# Side chains at the interface of a minibinder and an Enterobacterales acetyltransferase

A glutamate, set on a strand among aromatic and aliphatic side chains, was the most distinctive residue of this site on an acetyltransferase from Enterobacterales. Facing it was a 69-residue minibinder with an N-terminal loop and three helices.

Target sequence: MIRLSSPADTPAIMLLWLKSTLAAHPFIEESYWYESAAMVREEFLPKAVTWVSCDAAGEIEGFISVLNKQFIGALFIKETLYGQGVAQRLMQQAKESFPLLLFEVYQQNHRAVAFYRKEGFLVVNETVHPGTSLPTWVLRWQKPFAS

Starting binder: QFFFRFANGGLDFFELASHMVYHYRPQGLSEEIERLHREAIRLYREGSPEAQRRYIRVIRRLFREIASL

A model of the two together, with the target as the first chain:
Amino acid sequence: MIRLSSPADTPAIMLLWLKSTLAAHPFIEESYWYESAAMVREEFLPKAVTWVSCDAAGEIEGFISVLNKQFIGALFIKETLYGQGVAQRLMQQAKESFPLLLFEVYQQNHRAVAFYRKEGFLVVNETVHPGTSLPTWVLRWQKPFAS
Amino acid sequence: QFFFRFANGGLDFFELASHMVYHYRPQGLSEEIERLHREAIRLYREGSPEAQRRYIRVIRRLFREIASL
Repeated sequence: MIRLSSPADTPAIMLLWLKSTLAAHPFIEESYWYESAAMVREEFLPKAVTWVSCDAAGEIEGFISVLNKQFIGALFIKETLYGQGVAQRLMQQAKESFPLLLFEVYQQNHRAVAFYRKEGFLVVNETVHPGTSLPTWVLRWQKPFAS
Repeated sequence: QFFFRFANGGLDFFELASHMVYHYRPQGLSEEIERLHREAIRLYREGSPEAQRRYIRVIRRLFREIASL
């Protein structure tokens, strides 16, 4: 089930974000993640529009967050639910709510690039991550004209 | 499939804020936003534990400013 988040969802969103992030980067100092968690809770989530996917028991399975009506800031899914269409359903909700969506991704992140391309995003710019200098793409999805 | 906005280290509030900085820059950005962005880049590249703690505070301030545009 897809729905808008409420303040009561924040602990579960934070847990999913933290768990997914730590799994990807096991060598990063833990204090860094606690400070980043405060920023997600206190700056990001209050400013974003967030939809959650819930199972039958009401547990959060994943979420998508959009800032300033166009910037996808987060799309996270429980690992056990990969390949079950959860990310696609969350993305569909964002597409129904905003006529234009933007995302920036490392060019080497082939899985994310493939997902966004399958979702109808097109490359509209090439940049670099300002810290790592690794190349990125800016991807844009635009709502189709009514037929 | 598993998609992490922060899969590259969970730092990607920097990437997100930078994406937004680059998006808005043609319309003109305040000197404060530009200064914070330059400082975040410097601290990120330094990479020490102390720099990482300062970096988070700088990124938090930058994000607060850029996400309000």

Every structure and outcome here was predicted, and none was measured. Each mutant was made from, and compared with, the parent sequence, meaning the best design up to that point. All swaps were in the binder.

## The loop and the start of helix 1

F6->I replaced a loop ring that lay against the target's W17 and F76. By the model, the mutant was about as likely to bind as the parent sequence, which stayed in place. The isoleucine only grazed target A24, and binder H23 gained a hydrogen bond to target Q70. The ring's contacts appeared dispensable.

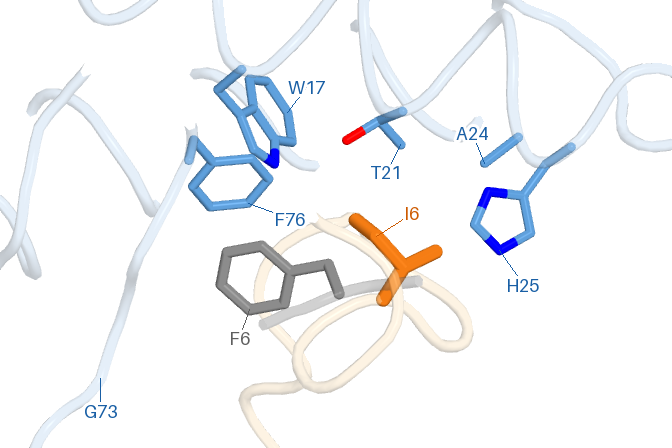
F6->I, with the old side chain gray, the new one orange and target residues including W17, A24 and F76 blue. Each close-up shows one of several predicted models, with close polar atoms joined by dashes; the text goes by what most predictions agree on, which may be fewer bonds.

F13->Y added a hydroxyl to a helix 1 ring nestled among the target's M39, V40 and F44. Binding became far less likely in the model, and the swap was dropped. The tyrosine kept those neighbours and hydrogen-bonded to their backbone, but the binder shifted. This nonpolar patch probably could not house a hydroxyl in the original pose.

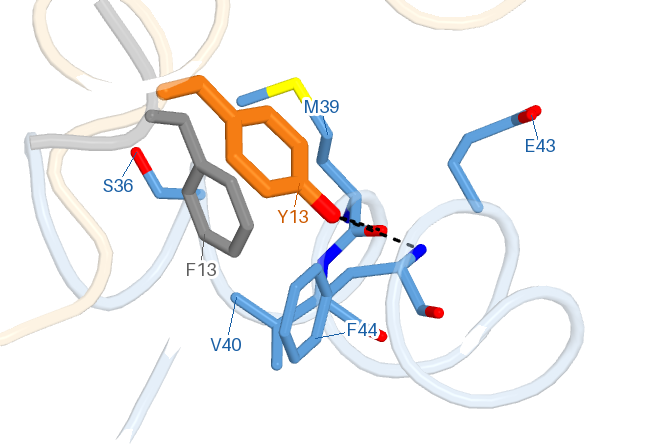
F13->Y beside target M39, V40 and F44.

## Helix 1 against the target's strands

E15->M changed an acid that touched target H129 and sat close to the like charge of target E104. The model rated this mutant more likely to bind, and it became the parent sequence. Methionine kept both contacts and also reached target Y106. Relief of charge repulsion, together with extra nonpolar packing, was the likely reason.

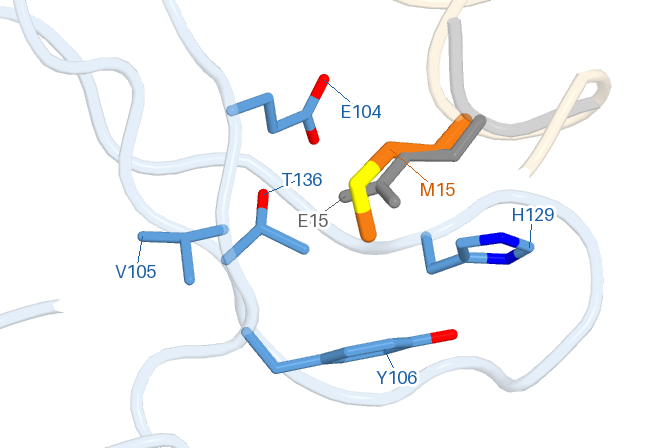
E15->M with target E104, Y106 and H129.

F14->L + Y22->R altered one ring resting on the target's H129, P130 and G131 and another that only brushed P130. The pair was more likely to bind, by the model, and both swaps were carried forward. L14 retained H129 and P130, while R22 formed a salt bridge with target E104. Among other changes, binder H23 gained a hydrogen bond to target Q70. Pairing the acid with a base plausibly helped, but neither swap was tested alone.

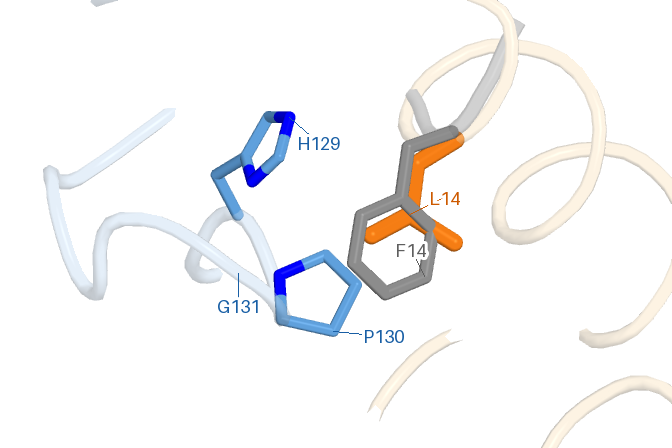
F14->L against target H129, P130 and G131.

## The target's helical face

F13->V + I56->R shrank the ring then touching target M39 and V40, and put a charge in place of a helix 3 residue lying on target Y32 and E35. The model found binding less likely, so neither was kept. R56 made a salt bridge with E35, but V13 reached only M39, the pose moved, and binder I59 lost M39. Lost nonpolar packing may have outweighed the new charge pair, though the two effects could not be separated.

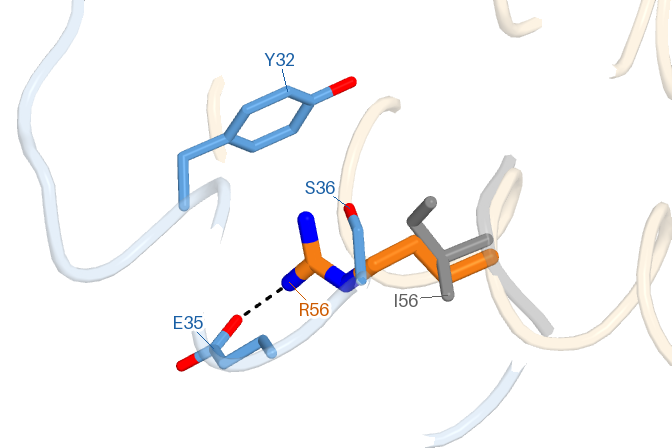
I56->R near target Y32, E35 and S36.

## The loop and the end of helix 3

F3->I exchanged a loop ring that leaned on target Y82. The modelled chance of binding hardly moved, and F3 stayed. The isoleucine met Y82 through a backbone hydrogen bond instead, suggesting that a ring was not essential here.

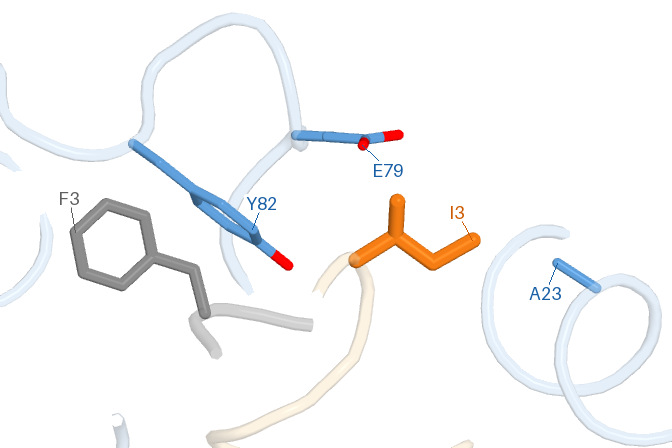
F3->I near target A23, E79 and Y82, with the old binder laid onto the new pose.

F6->W + I66->Q enlarged a ring that by now rested on target A112, and replaced a residue whose backbone hydrogen-bonded to target N68. This mutant was far less likely to bind, by the model, and was set aside. In a shifted pose, W6 lay on target A24, Q66 had no lasting target contact, and binder H19 lost target L102 and F103. Either swap could have been responsible.

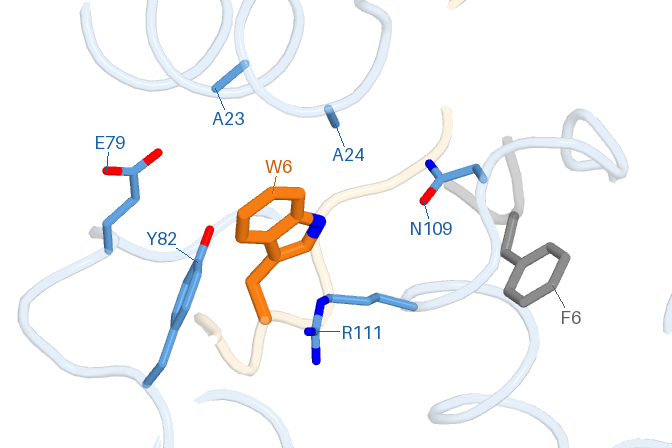
F6->W with target A24, Y82 and R111, the old binder superimposed on the new pose.

I66->K changed only the residue with that backbone bond to target N68. Predicted binding was far less likely, and I66 was retained. The model could not place the mutant with confidence. A backbone bond does not explain a side-chain preference; since both glutamine and lysine appeared in poor mutants, the isoleucine may have supported the binder's own packing.

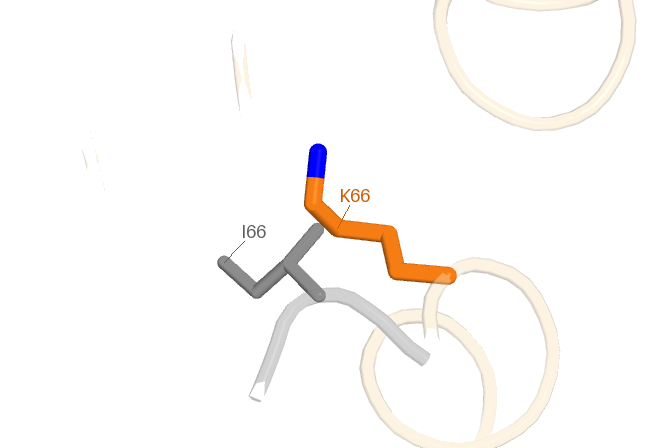
I66->K laid onto the earlier design's pose, with no target residue near enough to draw.

F6->N put a small polar amide in place of the ring on target A112. The mutant was more likely to bind in the model and became the parent sequence. The pose shifted, with N6 settling against target Y82, binder Q1 reaching target F27, and binder F2 reaching target Y106 and Q108. Helix 1 gave up some contacts. Because isoleucine had made no difference in an earlier background, asparagine's polarity or backbone preferences may have mattered more than removal of the ring.

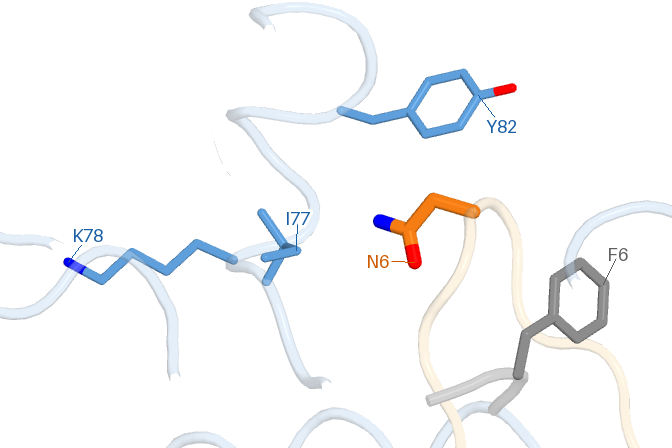
F6->N beside target I77, K78 and Y82, with the old binder laid onto the new pose.

## Along helices 1 and 3

Q52->K replaced a glutamine that touched target Y32 and hydrogen-bonded to target E35. The model judged binding about equally likely, and the parent sequence stood. The lysine found no steady partner despite the nearby acid, so these contacts probably contributed little.

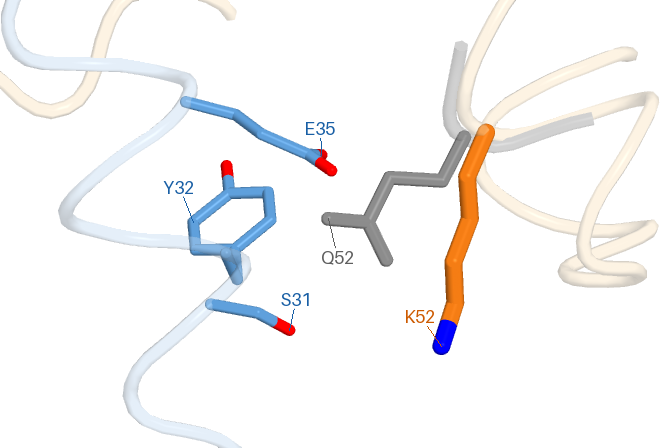
Q52->K with target S31, Y32 and E35.

S18->V put a branched side chain where serine met target P130. By the model, binding was far less likely, and the swap was discarded. Valine still touched P130, but the binder moved and its Q1 and F2 lost their contacts with target F27, Y106 and Q108. The spot may have been too tight for valine, which also suits helices poorly.

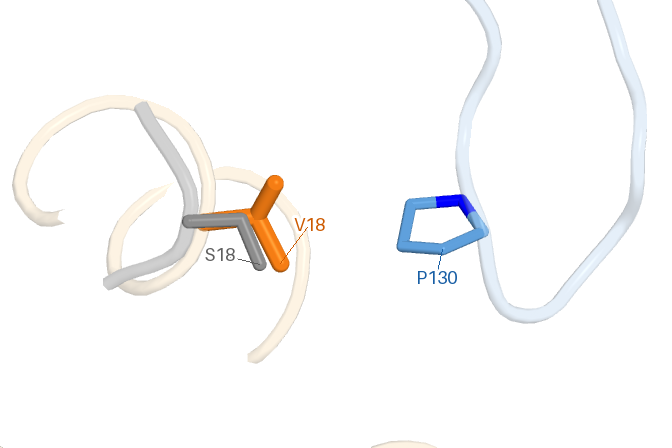
S18->V against target P130.

H23->F exchanged a histidine that hydrogen-bonded to target Q70 and lay against target F71. The predicted likelihood of binding was much the same, so H23 remained. Phenylalanine contacted target Q70, F71 and L102, and the broader packing perhaps offset the lost hydrogen bond.

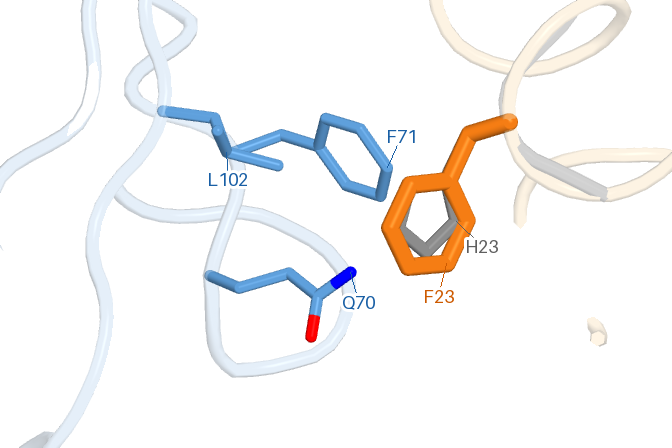
H23->F among target Q70, F71 and L102.

R60->Y removed an arginine that lay along target M39 and formed salt bridges with target E42 and E43. The mutant came out less likely to bind in the model and was not kept. Tyrosine preserved packing on M39 and E43, but the bridges vanished and the pose changed. This acidic patch seemed to prefer a positive partner.

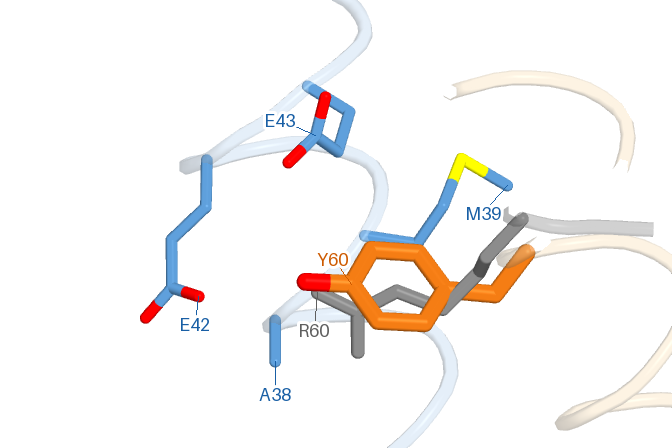
R60->Y facing target M39, E42 and E43.

## The loop and the far end of helix 1

Q1->R changed the binder's first residue, which touched target F27. Binding was about as likely as before, by the model, and Q1 was kept. The arginine held no stable contact, consistent with a mobile chain end of little importance.

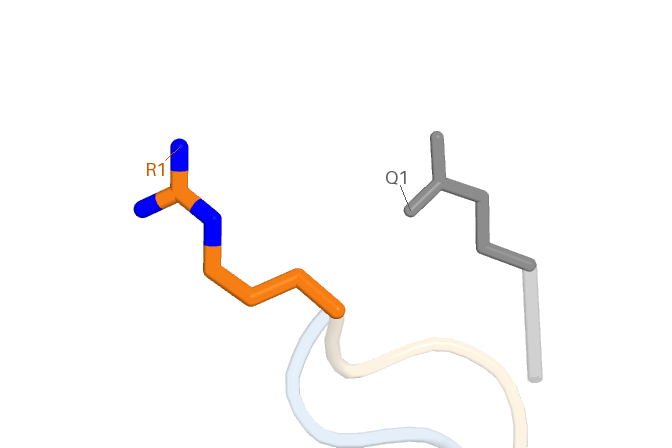
Q1->R with the old binder laid onto the new pose and no target residue within drawing range.

L11->A + H19->M altered two well-surrounded residues. L11 sat among target W17, V40, F44, A74 and F76, with a backbone hydrogen bond to target G73, while H19 touched target F71, L102, E104 and V138. The model made this mutant less likely to bind, and both swaps were dropped. In a shifted pose, A11 merely skimmed W17, whereas M19 kept most of the histidine's neighbours, trading V138 for F103. Emptying the leucine's pocket was a plausible cause, but no mutant isolated it.

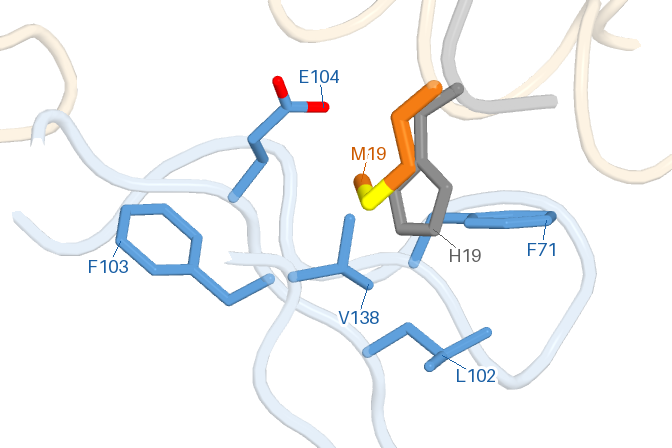
H19->M with target F71, L102, F103, E104 and V138.

H23->V shortened the side chain that bonded to target Q70 and rested on target F71. The model saw about the same chance of binding, leaving the parent sequence unchanged. Valine kept only F71, again suggesting that the Q70 bond was optional.

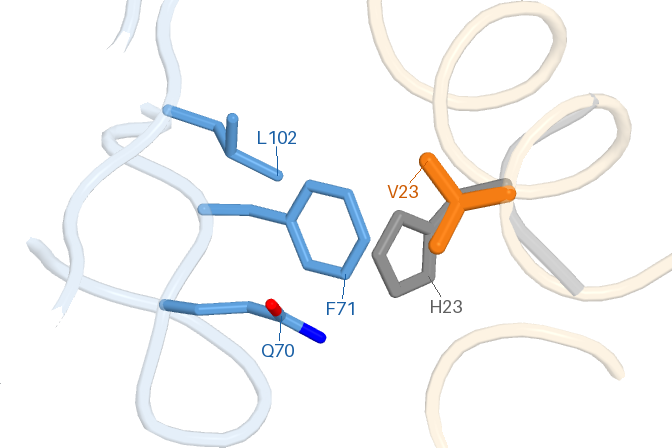
H23->V beside target Q70, F71 and L102.

## The whole interface

The best design carried F6->N + F14->L + E15->M + Y22->R. By the model it was far more likely to bind than the start, and its interface was predicted with confidence.

Final binder: QFFFRNANGGLDFLMLASHMVRHYRPQGLSEEIERLHREAIRLYREGSPEAQRRYIRVIRRLFREIASL

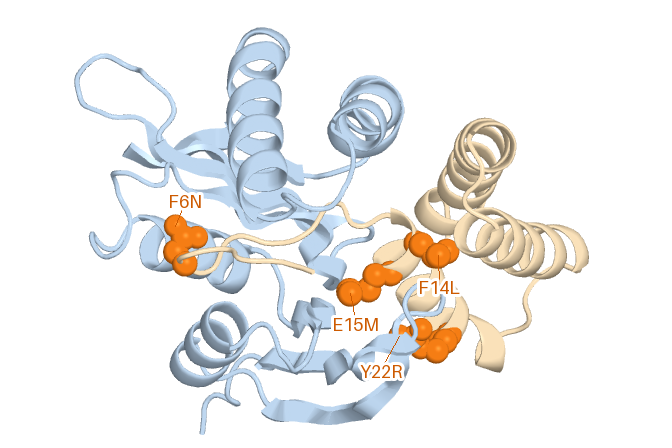
The final complex, with the target pale blue, the binder pale orange and side chains that differ from the start as orange spheres.

The predictions favored a nonpolar core, with binder L11 in the pocket around target W17 and F76, and binder F13 on target M39, V40 and F44. Binder L16 and F63 packed nearby but were never varied. Near target E104, the preference was for uncharged methionine at binder position 15 and for arginine at 22, the latter tested only with leucine at 14. The model also favored arginine at 60 opposite target E42 and E43, a small serine at 18 against target P130, isoleucine at 66 and asparagine at 6. Binder positions 1, 3, 23 and 52 tolerated the swaps tried.

The predictions argued against an acid at 15, a hydroxyl on the ring at 13, valine at 18, lysine at 66 and loss of the charge at 60. On the weaker evidence of paired swaps, they also disfavored shrinking the nonpolar side chains at 11 and 13.